Biochemist: The site on this bacterial DUF4440 domain-containing protein mixes threonines, serines and charged residues with hydrophobic side chains, spread over strands and a helical patch. How does a nanobody cover the greasy parts without leaving polar groups buried and unpaired?

The target sequence: MPHPTSPALTERDTEFCLNAASRTLERWAIAVSRGEKETLLSLYAEDAILVPTVANDVRDTRHERQRYFDSFLANEALTCELGDYSRRVSRKLGTVVVGGHYVFSYLLKGETVTIPARFLFTFEEIQGEWKITGHHSSQLA

The starting nanobody: QLQLVESGGGLVQAGGSMRLSCAASRNIDGFILGWHRQAPGKQRELVAKIGNLVAYYADSVKGRFTISRDNTKNTVYLQMNSLKVEDTAVYYCAAIDWKTAKRYWGQGTQVTVSS

In silico complex, binder last:
């Protein structure tokens, strides 16, 4: 077995972590677009921190995240499209950071509203599943 | 900058099927594509939209209509099955540039469902 040149992770372990985080991000976007609230909440770690685009409060409990998504998912025809993003793995901690753009689209009184936004997500493996541990979202200025 | 041209509309009997096409004048990768319709005396309503990940359908058409896109042909489709008289409307193709939020509309195509 060849020795890795990196002290923290082999190339295979690194690629696996990056792909697993990307999969969780895609599941997040699909759950938002389908209004699947319980699936969406399950993608967050129990102590995950959400700092959302359209609210001032930090959501650091499951209950607070549920309150936020109850309102957010009530938007008619809501969908999320992922744009370009960058990923990095922390070899020391085994965590992944993903930063990039997405766009939300929904209907308000029959008219389409489109909100381009920036995101930063952090991910870790928790009990065999890759979970969101941090999520910041801000609207494009 | 983006031109959208619908085709495939016409007269069809209730219970029948019809496929609408919308050809875009350029690459559609960066767009959310959709179909809207406007029946006489009613406001325009979203029928279906499709991005890269998920399609959305209005409740009135779920299970009967399918939206799809072919990026190699810069074309979006609406397959309409089990048509009802209530589906009679002018159908419009729409595109939204997801980076700029700019919206583009086609000219519309008439769909008439007879009983």

Structural biologist: We can follow that swap by swap. None of these binders has been made or assayed, so structures and outcomes alike are predictions. Each step is compared with the baseline, the best design so far. Swaps are always in the binder, and numbering runs sequentially along each chain, without an antibody scheme.

Biochemist: What does G51Y+N52M+V54E+Y56D do in CDR2?

Structural biologist: It underperforms badly in silico, with no reliable binding arrangement. In the starting binder, G51 grazes target E81, N52 makes a backbone hydrogen bond to that residue, V54 rests against target I30 and S33, and Y56 against target A77. Putting acids beside isoleucine and alanine is plausibly costly, but the four swaps cannot be separated.

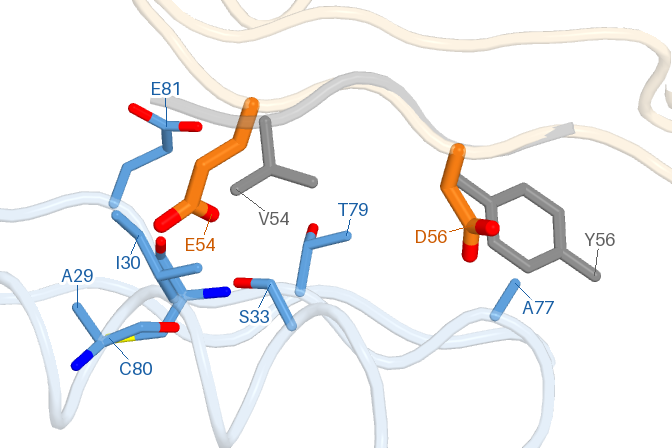
V54E+Y56D overlaid on the earlier pose, with old side chains gray, new ones orange, and target residues, including I30, S33 and A77, blue. The close-ups each come from a single predicted structure, whose polar contacts are dashed; the text goes by what most predictions agree on, which may be fewer bonds.

Biochemist: And R103H, in CDR3?

Structural biologist: That comes out ahead in the prediction and becomes the baseline. The arginine only brushes target T112, whereas the histidine settles against it. A compact ring may fit this threonine more easily than a long, flexible cation.

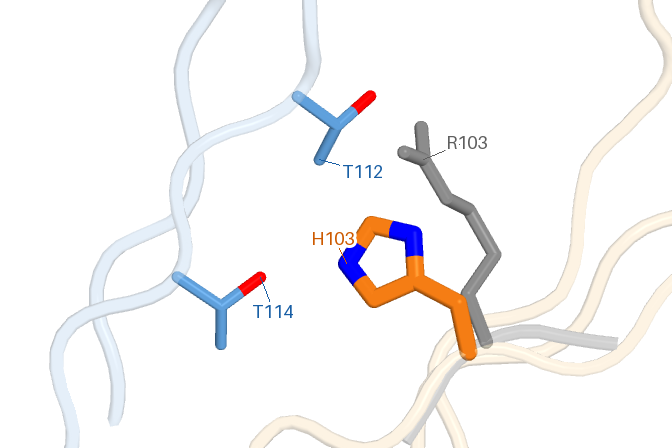
R103H beside target T112 and T114.

Biochemist: What about L53K, in CDR2?

Structural biologist: It is expected to reduce affinity sharply. The leucine lies against target L82 and makes a backbone hydrogen bond to target E81. With lysine, the binder sits differently and the new residue hydrogen-bonds to target S86, apparently a poor exchange.

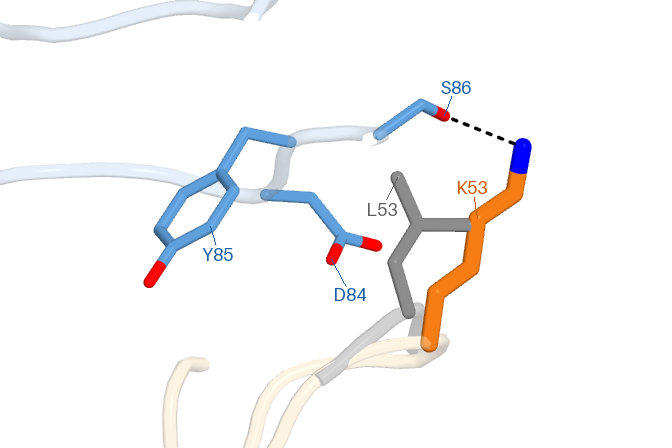
L53K near target D84, Y85 and S86, with the old binder overlaid on the new pose.

Biochemist: How does Y56V fare?

Structural biologist: It underperforms in silico. Valine keeps the contact with target A77 and adds target T79, while binder I96 loses its hold on target T112. A broad aromatic face may cover this spot better, though the local contacts alone don't explain the decline.

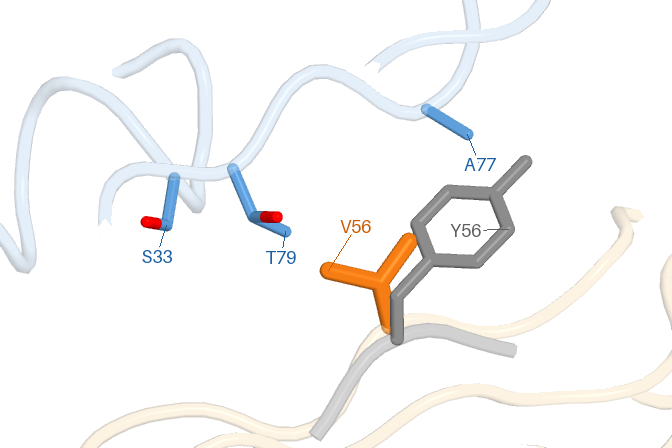
Y56V with target S33, A77 and T79.

Biochemist: What happens with Y56W+W98F?

Structural biologist: The pair is predicted to stabilize the complex, and both swaps carry forward. W56 meets target A77 as the tyrosine does. In CDR3, F98 keeps target E81 and V103 but gives up target L82 and G83. The contacts show no obvious source for the gain, and neither swap can claim it alone. Binder I96 leaves target T112 here too, so that contact seems dispensable.

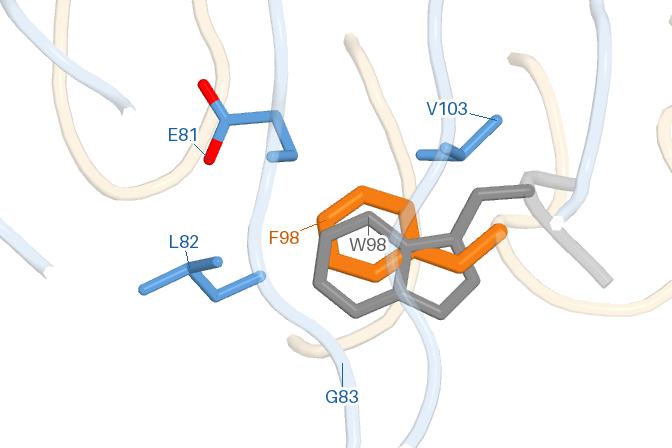
W98F against target E81, L82, G83 and V103.

Biochemist: And V54W?

Structural biologist: It falls far behind in the prediction, and the binder can no longer be placed with confidence. Valine fits against I30 and S33 on the target's helix. Tryptophan is also hydrophobic, so its bulk is the likely problem.

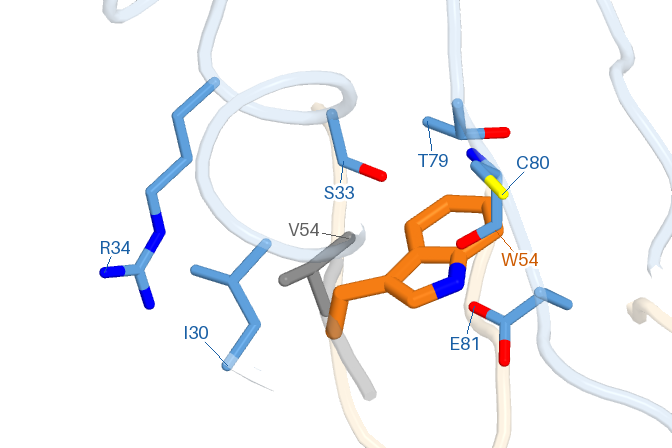
V54W overlaid on the earlier pose, near target I30, S33 and R34.

Biochemist: What does L53K do on the present baseline?

Structural biologist: Again it underperforms heavily in silico, this time without a dependable pose. Leucine against target L82 is a natural hydrophobic pairing, and a charged side chain would probably pay to shed water there.

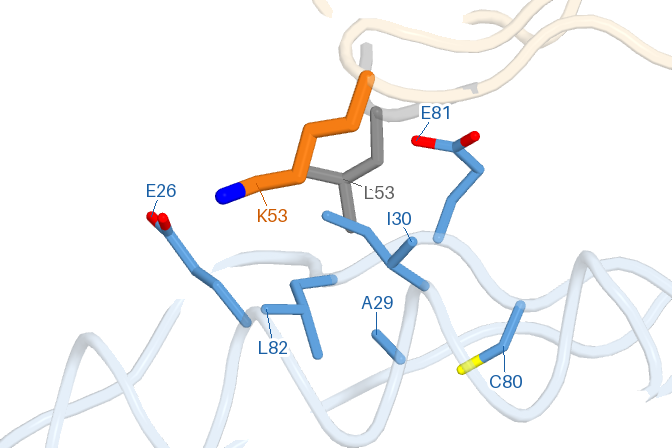
L53K overlaid on the earlier pose, near target E26, E81 and L82.

Biochemist: How about L33M+D97N+F98M+H103E, across CDR1 and CDR3?

Structural biologist: This step is expected to enhance affinity, and all four swaps join the baseline. Binder positions 33 and 97 have no persistent target contact before or after. M98 meets target E81 and V103, just as phenylalanine does. Binder H103, by now only skimming target T112 and T114, becomes a glutamate that skims T112. The set makes the binder less aromatic, but such similar contacts leave the improvement unexplained.

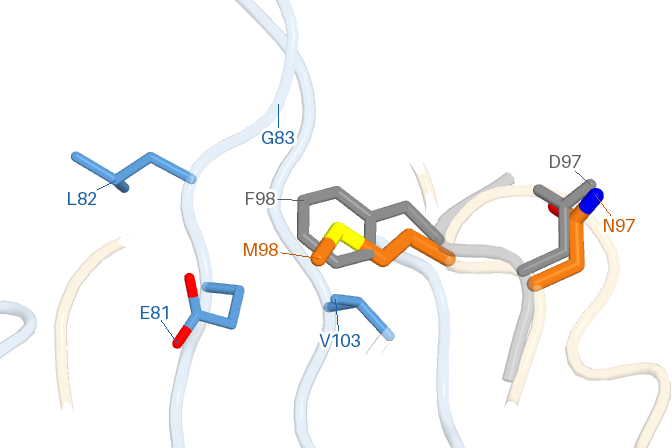
F98M+D97N with target E81, L82, G83 and V103.

Biochemist: What is the effect of K49L, in CDR2?

Structural biologist: It is predicted to destabilize the complex severely, leaving no trustworthy pose. The lysine hydrogen-bonds to the backbone of target A77 and S105 and to the side chains of target T79 and S105, while lying against T79. Leucine's side chain can donate no hydrogen bonds, which likely accounts for the loss.

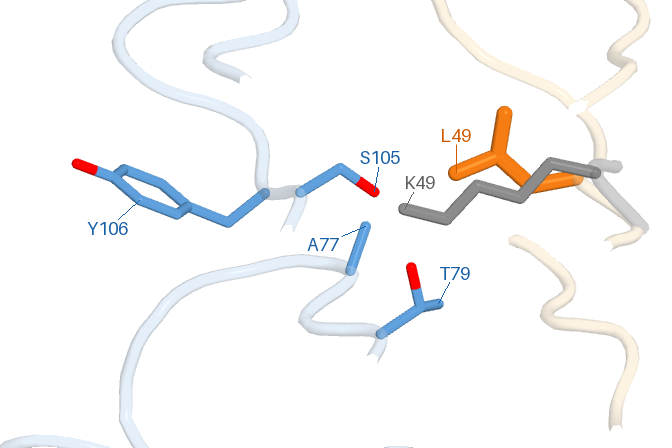
K49L among target A77, T79, S105 and Y106.

Biochemist: And I96L, in CDR3?

Structural biologist: It comes out behind in the prediction. Isoleucine sits against target T114, whereas leucine only grazes target S105, T112 and T114. Binder E103 gains a hydrogen bond to target T112, but binder A101 loses target P116. These side chains are isomers, so the position of the branch seems to matter.

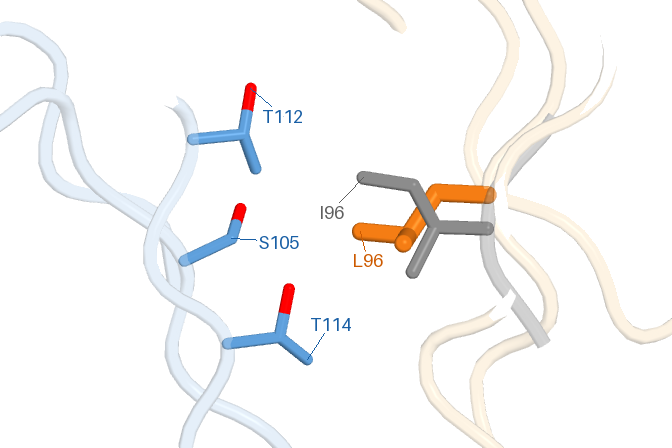
I96L beside target S105, T112 and T114.

Biochemist: Where does K49S+E103T land?

Structural biologist: It underperforms the baseline in silico. Neither new residue keeps a stable contact, so the lysine's hydrogen bonds disappear along with the glutamate's light touch on target T112. Binder L53 picks up target E26, and binder W56 picks up target L107, without making up the difference. Serine is polar but probably too short to stand in for lysine, although E103T may contribute.

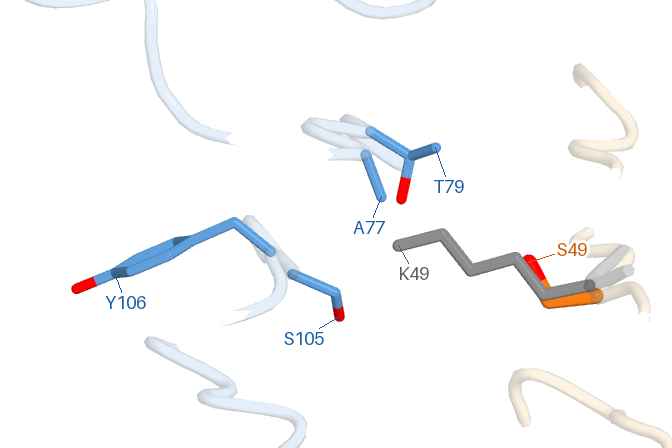
K49S with target A77, T79, S105 and Y106.

Biochemist: What about G51R+V54D+I96A+K99H?

Structural biologist: That set is expected to reduce affinity greatly, and no convincing pose emerges. Aspartate puts charge where valine meets target I30, S33 and T79. Arginine adds bulk near target E81, and alanine shortens the side chain covering target T114. Binder K99 has only glancing contact with target D84, P116 and L140 to lose. Any of these could share the blame.

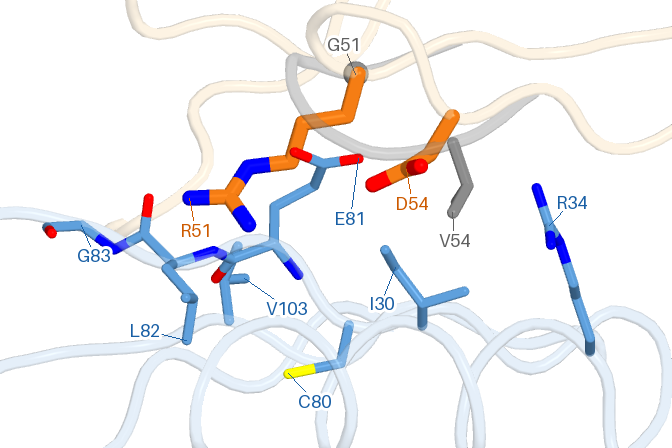
V54D+G51R overlaid on the earlier pose, near target I30, R34 and E81.

Biochemist: And K49P+V54A?

Structural biologist: The prediction puts it far behind, with the binder's placement uncertain. Proline cannot supply the lysine's hydrogen bonds and may distort the backbone, while alanine offers the target's helix less surface than valine. Their separate costs are unknown.

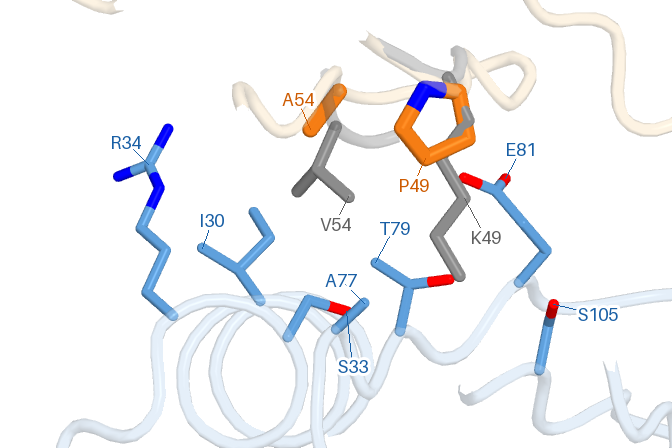
V54A+K49P overlaid on the earlier pose, near target I30, S33, T79 and S105.

Biochemist: How does W56Y+M98L+K99M+E103Y compare?

Structural biologist: It underperforms by a wide margin in silico. Y56 keeps target A77 but not T79, L98 keeps target E81 and V103, and M99 loses the lysine's faint contacts. Y103 both lies against target T112 and hydrogen-bonds to it. Elsewhere, however, binder L53 loses its backbone hydrogen bond to target E81, and binder A101 leaves target T114 and P116. Those scattered losses may outweigh the local gain.

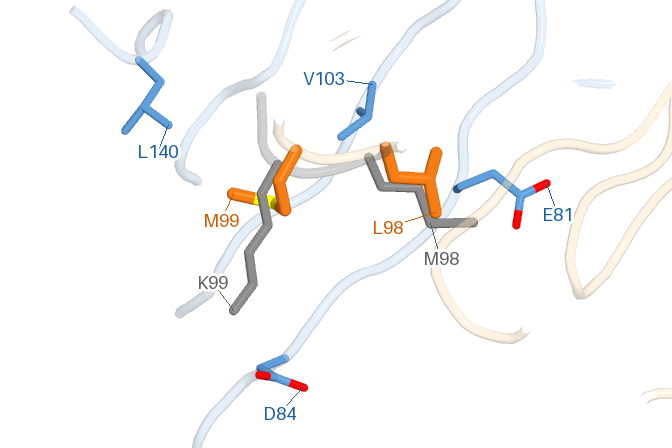
M98L+K99M with target E81, D84, V103 and L140.

Biochemist: What comes of G51A+N52F+L53F+K99F?

Structural biologist: It is predicted to destabilize the complex strongly, and yields no reliable pose. In the baseline, binder N52 and L53 make backbone hydrogen bonds to target E81, with binder G51 close by. Larger side chains might crowd this segment off the target's strand, though K99F cannot be excluded as a cause.

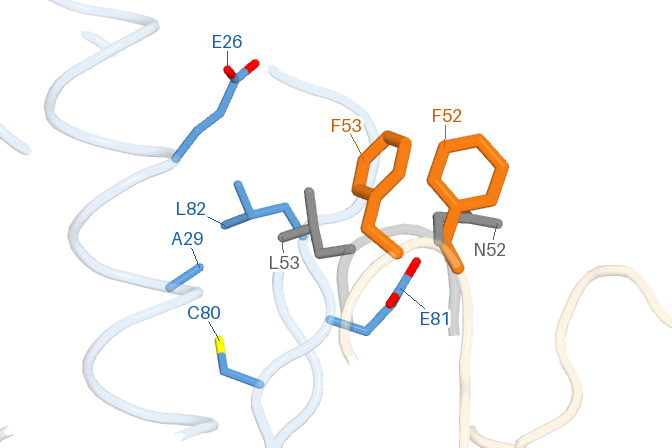
L53F+N52F overlaid on the earlier pose, near target C80, E81 and L82.

Biochemist: And L53H?

Structural biologist: That swap is expected to reduce affinity. Histidine merely brushes target E81, giving up leucine's backbone hydrogen bond and its packing against target E81 and L82. A flat, polar ring may fail to seat the backbone as leucine does.

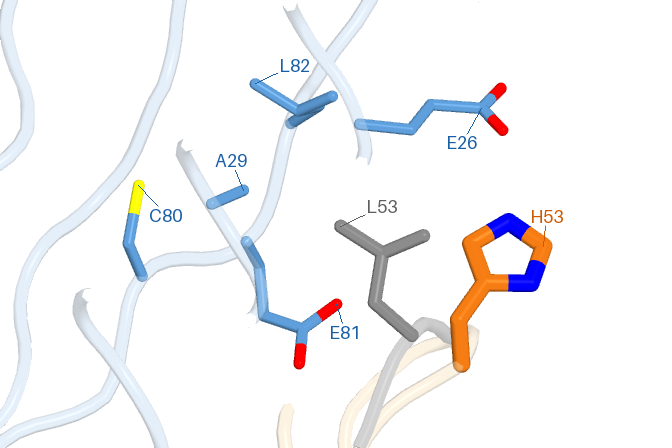
L53H beside target E26, E81 and L82.

Biochemist: Which design is best overall?

Structural biologist: The one carrying L33M+Y56W+D97N+W98M+R103E relative to the start. It far outperforms the starting nanobody in silico, and its interface is predicted with confidence.

Its sequence: QLQLVESGGGLVQAGGSMRLSCAASRNIDGFIMGWHRQAPGKQRELVAKIGNLVAWYADSVKGRFTISRDNTKNTVYLQMNSLKVEDTAVYYCAAINMKTAKEYWGQGTQVTVSS

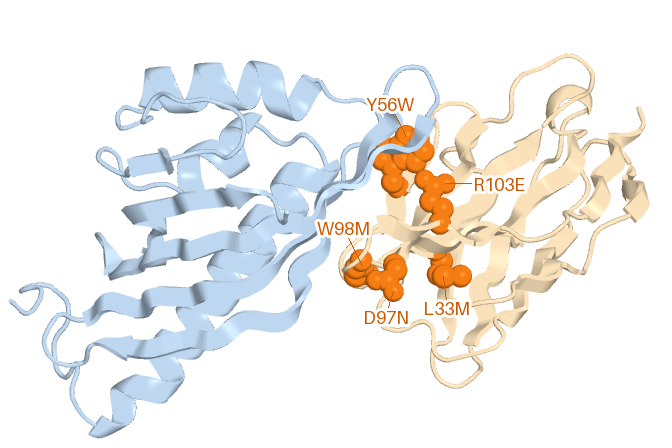
The whole final complex, with the target pale blue, the binder pale orange, and side chains that differ from the start as orange spheres.

Biochemist: So what does this target want from a binder?

Structural biologist: The predictions favor a CDR2 that answers both sides of the site's chemistry. For the polar side, that means a long hydrogen-bond donor, K49, reaching target A77, T79 and S105, plus backbone hydrogen bonds from binder N52 and L53 to target E81. For the hydrophobic side, it means modest aliphatic residues, with L53 on target L82 and V54 on target I30, S33 and T79. An aromatic at binder position 56 appears to suit target A77.

Around that core, they favor nonpolar packing: branched I96 on target T114, small A101 on target T114 and P116, and a hydrophobic residue such as M98 on target E81 and V103. Binder I32 and L46 also meet target E81 and L107 respectively, though no swap probes them or A101.

They argue against replacing binder K49, putting charged or polar side chains at 53, adding bulk at 54, or moving the branch at 96. Acids at 54 and larger residues at 51 and 52 also look unfavorable, but that evidence comes only from combined swaps.